# A nanobody on a polyketide cyclase: side chains at a largely nonpolar interface

The target is a polyketide cyclase from an unclassified member of the Gammaproteobacteria.

Target, numbered sequentially along the chain: MKGIKTEITINAPKEKIWALLSDLDNYQNWNNIITNVKSSLQVDRGFRFKIDIFGQAVPMTAKVHRADENQYLGWGNDYQSWVKMILAAHHYFEIIEISESQCKFVHAEQFYGVVPFVLWPIINKMGKSYERFNESLKSEAEK

Starting nanobody, numbered the same way: QVQLVESGGGLVQPGRSLRLSCAASGYFFSISVMAWYRQAPGKQRELVASIGPGGTAGYADSVKGRFTISRDNGKNTVYLQMNSLKPEDTAVYYCNVLGTEYWGQGTQVTVSS

Computed backbone of the complex, before any changes:
């Protein structure tokens, strides 16, 4: 099992960070990594978005698995077990409060199946995109 | 920038075979997981078979043992060999890059006496 995990310190209240993360339709106004989101935050609801993969905006569908206000937002595939043996992923954000005005933001993804294992050197390069997403969130949240 | 074009559908009698093809264009086919879905009238689209770039394949229980997915990375093509077809296999079959919204237009398979 392979994973990417990035983090950044954001000088803003958790509520302000959450407001940006939970407003899925507004993502393209402050970042260019995850864009054109059409969604609701309802658990087990599908949503569509585009993600930058090697300079291409790839259209994706995912389901929200968990949305804990001011704490955690996670989404991923809703695949049967035989599909997960080939490829699946779970993407999440976590907000960890340091003080009323400062948080640690975690941006991570767990990959499942034989394909992420074999293609890890390619997939691991996505970590740079996650770091760019994190910087955009920091910049917007600290305004 | 990715295009998927299915072919090989048709009308066949129960017990017969069909071979579907999906021609892909785009620069990441060789690292993509490819999938076949199907959708019968009035039903949700369901995943039938999937194959990784190294050839690891999997199947839904309803087709296991009758359908075989394969790929030719040199031709950017994925195939679905469908043997022992049943009326329940009647559907539009779609090629997909797994995890994405890259879909083909579909090819109709009708199994009827």
């Amino acid at each position: 099992m392979k994973g990417i995990k990035t983090e950044i310190t954001i000088n803003a209240p958790k509520e302000k960070i959450w407001a940006l993360l939970s407003d899925l339709d507004n993502y393209q106004n402050w970042n260019n990594i995850i864009t054109n989101v059409k969604s609701s935050l309802q658990v087990d609801r599908g949503f569509r978005f585009k993600i930058d993969i090697f300079g291409q905006a790839v259209p994706m569908t995912a389901k929200v698995h968990r949305a804990d206000e001011n704490q955690y937002l996670g989404w991923g595939n809703d695949y049967q077990s035989w599909v997960k043996m080939i490829l699946a992923a779970h993407h999440y954000f976590e907000i960890i409060e340091i003080s009323e005005s400062q948080c640690k933001f975690v941006h991570a993804e767990q990959f499942y199946g034989v394909v992420p294992f074999v293609l890890w050197p390619i997939i691991n390069k996505m970590g740079k995109s996650y770091e760019r997403f994190n910087e955009s969130l920091k910049s917007e949240a600290e305004k | 920038q990715v295009q998927l074009v299915e072919s090989g559908g048709g009308l066949v009698q129960p017990g017969r075979s069909l071979r579907l093809s999906c021609a892909a264009s785009g620069y990441f086919f060789s690292i993509s997981v490819m999938a076949w879905y199907r959708q019968a009238p009035g039903k949700q689209r369901e995943l039938v078979a999937s194959i990784g770039p190294g050839g690891t394949a999997g199947y839904a229980d309803s087709v296991k043992g009758r359908f075989t997915i394969s790929r030719d990375n040199g031709k950017n093509t994925v195939y679905l060999q469908m043997n022992s077809l049943k009326p329940e296999d009647t559907a539009v079959y779609y090629c997909n890059v797994l995890g994405t919204e890259y879909w083909g237009q579909g090819t109709q398979v009708t199994v009827s006496s």

Both the structures and the effects of the swaps described here are computed, not measured in an experiment.

## CDR1 and CDR2 over I86 and V115

The mutant V33->M changes a CDR1 residue and is expected to be a much weaker binder, so V33 stays. In the parent sequence, V33 rests against the target's I86, L87 and V115. The model gives no dependable placement for M33, so its contacts cannot be read. One plausible reason is size: methionine is longer than valine and may not fit the same space.

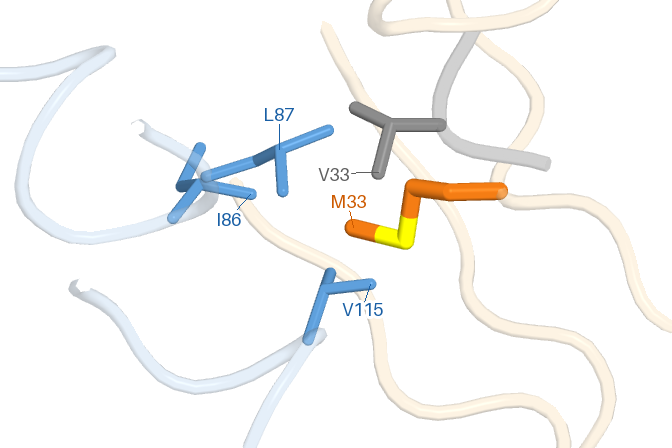
V33->M, with the old side chain in gray, the new one in orange and the target's I86, L87 and V115 in blue. The close-ups each come from a single predicted structure, whose polar contacts are dashed; the discussion ignores those that don't recur across predictions.

Two CDR2 swaps come together in P53->V + G58->M. Predicted binding is weaker, and neither is kept. P53 lies against the target's V115, whereas V53 only grazes L119. G58 lightly touches W82 and I86, and M58 settles firmly on I86. Meanwhile V33 loses I86 and L87, and S50 loses W82. The larger side chain at 58 may be displacing its neighbors, but the pair cannot be separated.

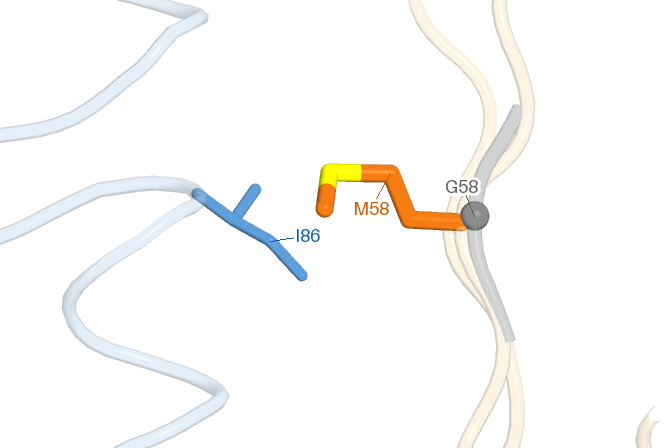
G58->M, with the old binder laid onto the new pose, beside the target's I86.

P53->R puts a long, charged side chain at the same CDR2 position, and is predicted to bind far worse. The parent sequence keeps its proline, which sits against V115. No reliable position emerges for R53. A positive charge is probably a poor match for the nonpolar surface that P53 covers.

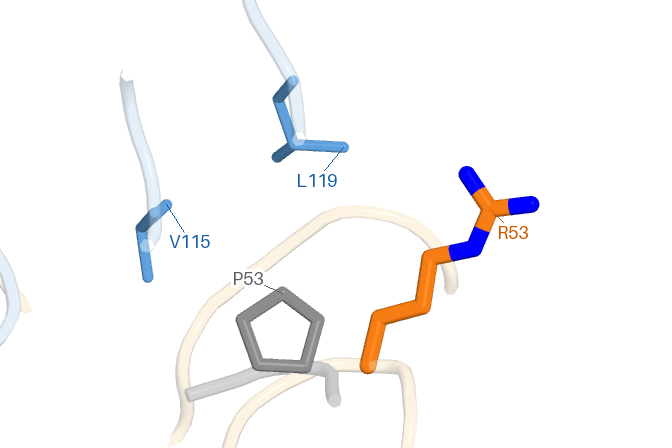
P53->R, near the target's V115 and L119.

## CDR3 along P59 and T61

In CDR3, E101->T is predicted to diminish binding, and E101 is retained. E101 shares a backbone-to-backbone hydrogen bond with the target's P59, lies against P59 and T61, and also hydrogen-bonds to T61. T101 preserves the backbone bond and the P59 contact and reaches R48, but it loses T61 altogether. Threonine is shorter and uncharged, which probably makes it a poorer polar partner here.

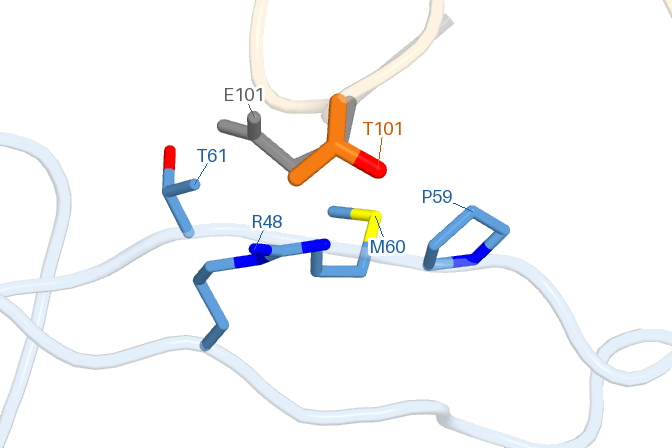
E101->T, with the target's R48, P59, M60 and T61.

The mutant L98->I + Y102->F alters two more CDR3 residues, and is expected to be a much weaker binder. Neither swap is adopted. In the parent sequence L98 rests on the target's Y79, and Y102 covers V58 and P59. Both changes look modest: isoleucine is still nonpolar, and phenylalanine keeps the ring but drops the hydroxyl. With no trustworthy pose for the mutant, the contacts explain neither the loss nor which swap causes it.

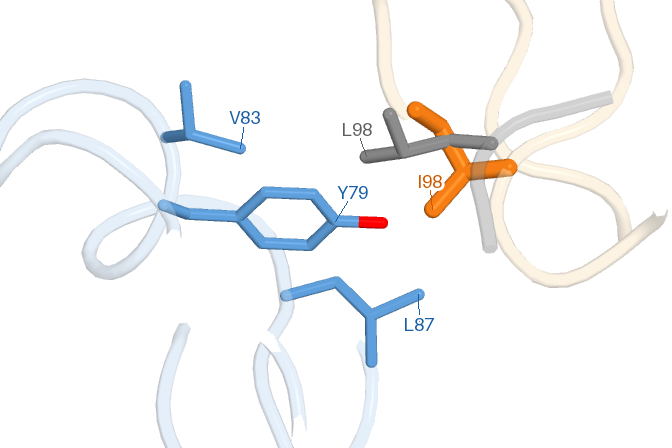
L98->I, with the variant laid onto the earlier design's pose, near the target's Y79, V83 and L87.

## The CDR2 tip and its surroundings

Y27->T + G52->Y combines a CDR1 swap with a CDR2 swap. It is predicted to bind far worse, and the parent sequence is unchanged. Y27 makes slight contact with the target's I53 and Q56, and G52 with I86 and V115. The model cannot place either new residue with confidence. A tyrosine ring where glycine had no side chain may cause crowding, though the loss of Y27 could matter as much.

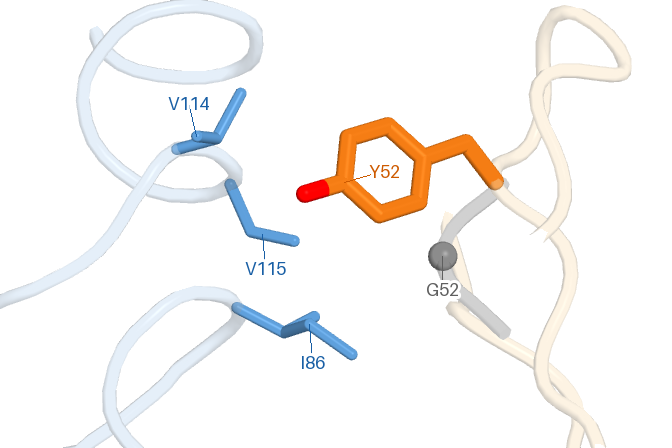
G52->Y, beside the target's I86, V114 and V115.

G54->E, also in CDR2, is predicted to boost binding, and E54 is carried forward into the parent sequence. G54 has no lasting contact with the target; E54 just reaches V114 and V115. At the same time, T56 gives up its contact with V114, and T100 its contact with M60. These changes do not account for the gain, so its cause remains open.

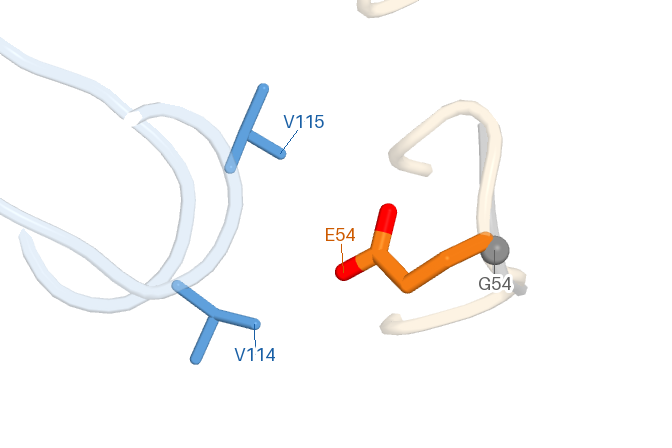
G54->E, near the target's V114 and V115.

## Where CDR2 and CDR3 share the surface

With E54 in place, G58->A + E101->S is expected to be a much weaker binder, and both original residues remain. G58 brushes W82 and I86, while E101 holds P59 through its backbone and lies against P59 and T61. The mutant has no dependable pose. Serine lacks the charge and length of glutamate, a likely handicap, but the alanine at 58 may contribute too.

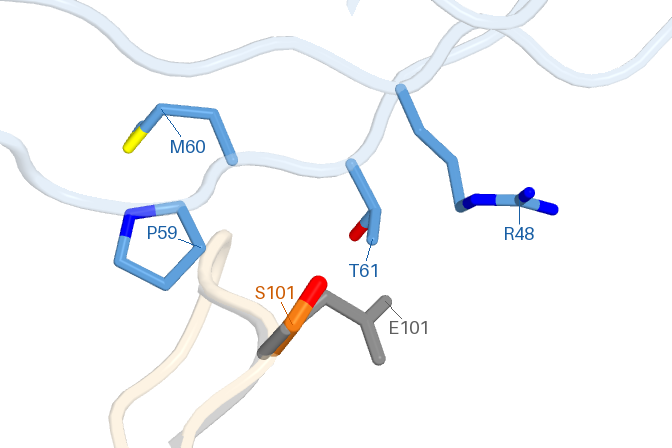
E101->S, with the target's R48, P59, M60 and T61.

For V33->W + Y59->I, predicted binding is far weaker, so V33 and Y59 stay. V33 sits against I86, L87 and V115; Y59, in CDR2, only skims W82. Neither replacement can be located reliably. Tryptophan is much bulkier than valine and may not fit at 33, although the swap at 59 clouds that reading.

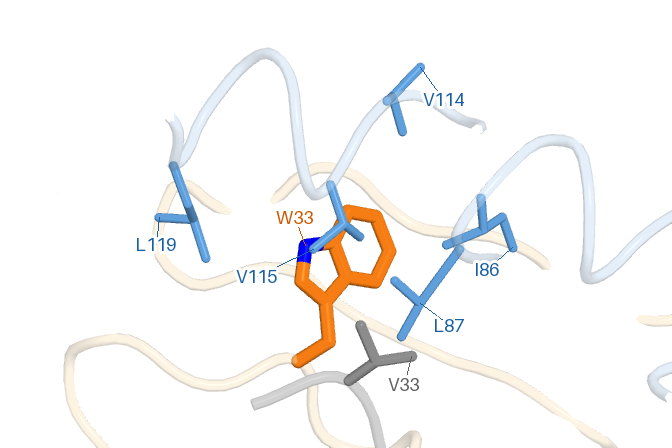
V33->W, near the target's I86, L87, V114, V115 and L119.

T56->S in CDR2 is predicted to leave binding about the same, and the parent sequence keeps T56. The threonine lightly touches the target's I86 and V114. The serine does likewise, adding a faint contact with V115. Both are small and carry a hydroxyl, which fits the lack of change.

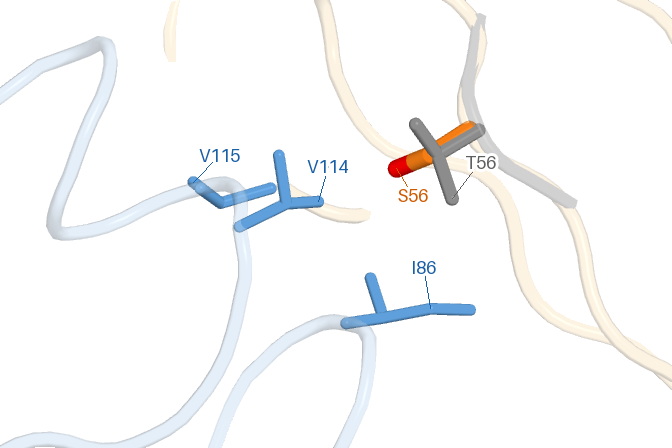
T56->S, beside the target's I86, V114 and V115.

V33->P is predicted to bind far worse, and V33 is again retained. P33 still meets V115 but loses I86 and L87. Elsewhere P53 leaves V115, and G99 gives up a backbone-to-backbone hydrogen bond with T61. New contacts from E54 to V114 and from L98 to V83 do not make up for this in the prediction. Proline restricts the backbone, which may disturb the loop.

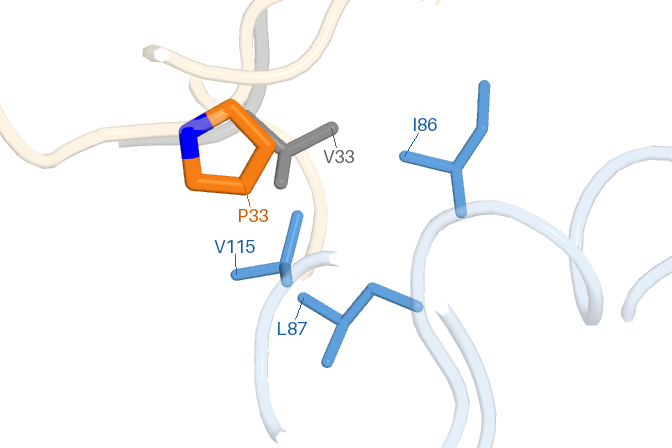
V33->P, with the target's I86, L87 and V115.

Y102->Q, a single CDR3 swap, is predicted to diminish binding greatly, so Y102 stays. The tyrosine covers V58 and P59, while Q102 barely meets P59. E101 also loses its packing against P59, though it gains R48, and L98 gains V83. A polar, nonaromatic side chain is probably a poor substitute for a ring on this nonpolar patch.

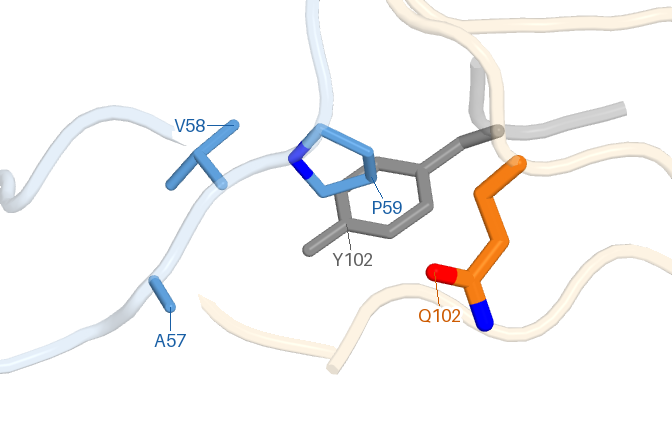
Y102->Q, near the target's A57, V58 and P59.

G58->T tests CDR2 position 58 alone. It is expected to be a much weaker binder, and glycine is kept. T58 gains firm contact with I86, and P53, A60 and T100 pick up L119, W82 and V58 respectively. Yet V33 loses I86 and L87, and S50 loses W82. The added side chain likely competes with these neighbors for space.

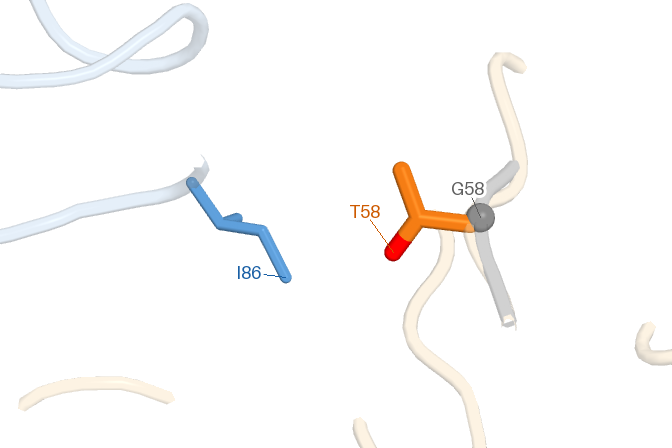
G58->T, with the old binder laid onto the new pose, beside the target's I86.

## Across the three loops

S50->I + Y102->G joins a CDR2 swap to one in CDR3. Predicted binding is weaker, and neither swap is adopted. I50 broadens the contact from W82 alone to W82, V83 and I86, and T56, A60 and L98 gain contacts with I86, W82 and V83. Against that, G102 touches nothing steadily, and F28 leaves Q56. Losing the aromatic ring may outweigh the new nonpolar contacts, but the pairing leaves this unproven.

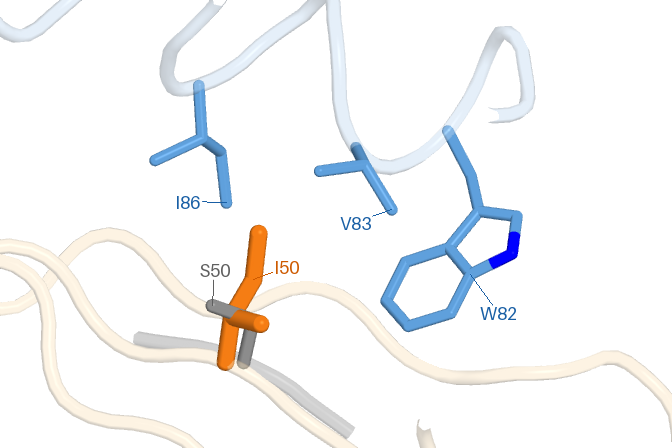
S50->I, with the target's W82, V83 and I86.

The mutant Y27->S + E54->D is predicted to bind far worse, leaving Y27 and E54 in place. The slight touch of Y27 on Q56 disappears with serine. D54 still skims V114 and V115, and reaches V118 as well; T100 and E101 gain M60 and R48. Aspartate preserves the negative charge, so the smaller residue at 27 may be the greater problem, but no single swap confirms it.

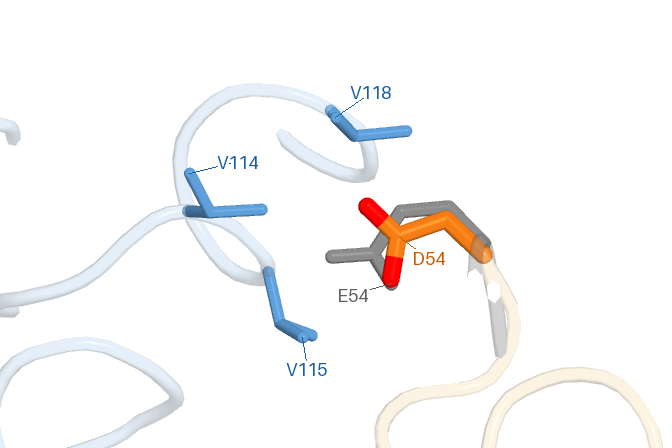
E54->D, near the target's V114, V115 and V118.

S32->F + G99->Y changes CDR1 and CDR3 together. It is predicted to bind better, and both swaps enter the parent sequence. F32, like S32, makes no steady contact. Y99 keeps the backbone-to-backbone bond with T61 and loses the one to Y79, but its side chain lies against N77 and L87 and hydrogen-bonds to the backbone of L87. E54 now rests on V118, and E101 forms a salt bridge with R48, while L98 leaves Y79. The new contacts point to Y99 as the likelier contributor, though a role for F32 cannot be excluded.

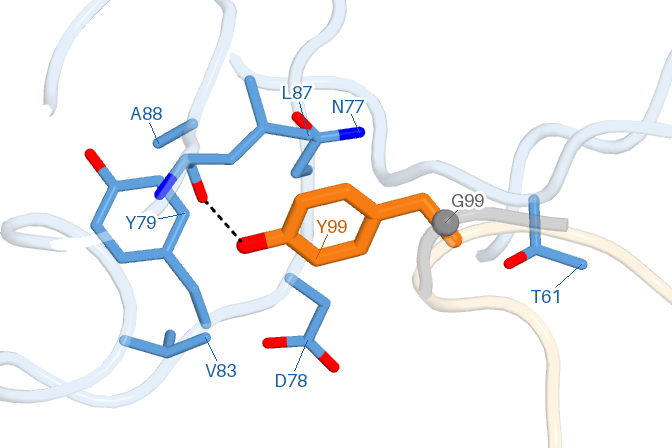
G99->Y, with the target's T61, N77, D78, Y79, V83, L87 and A88.

The best design overall carries S32->F, G54->E and G99->Y, and is predicted to bind far better than the starting nanobody: QVQLVESGGGLVQPGRSLRLSCAASGYFFSIFVMAWYRQAPGKQRELVASIGPEGTAGYADSVKGRFTISRDNGKNTVYLQMNSLKPEDTAVYYCNVLYTEYWGQGTQVTVSS

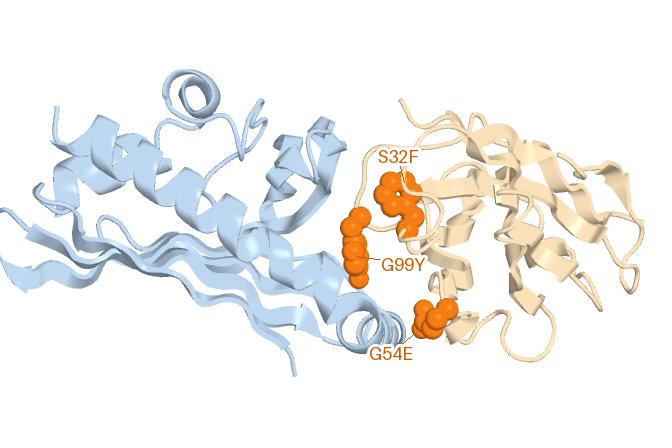
The whole final complex, with the target in pale blue, the binder in pale orange and the changed side chains F32, E54 and Y99 as orange spheres.

## What this target wants from a binder

The predictions favor a compact, nonpolar residue at binder position 33, facing L87 and V115. Valine serves best among those tried: methionine and proline each fare far worse alone, as does tryptophan in a pair. Position 58 favors glycine. Threonine there is costly by itself, and the paired methionine and alanine mutants also lose. At 53, proline suits the nonpolar ground near V115 and L119, and arginine is one to avoid.

In CDR3, an aromatic residue at 102 is favored over V58 and P59. Glutamine is clearly poor, and tyrosine is the safest choice, since phenylalanine was tried only alongside another swap. Position 101 favors glutamate, which can engage P59, T61 and the positively charged R48. Tyrosine at 99 looks useful against N77 and L87, with the credit still shared with F32.

Glutamate at 54 is favored over glycine, for reasons the contacts leave unclear. Position 56 tolerates threonine or serine. Keeping Y27 is prudent, but the evidence there, as at 50, 52, 59 and 98, comes only from paired swaps.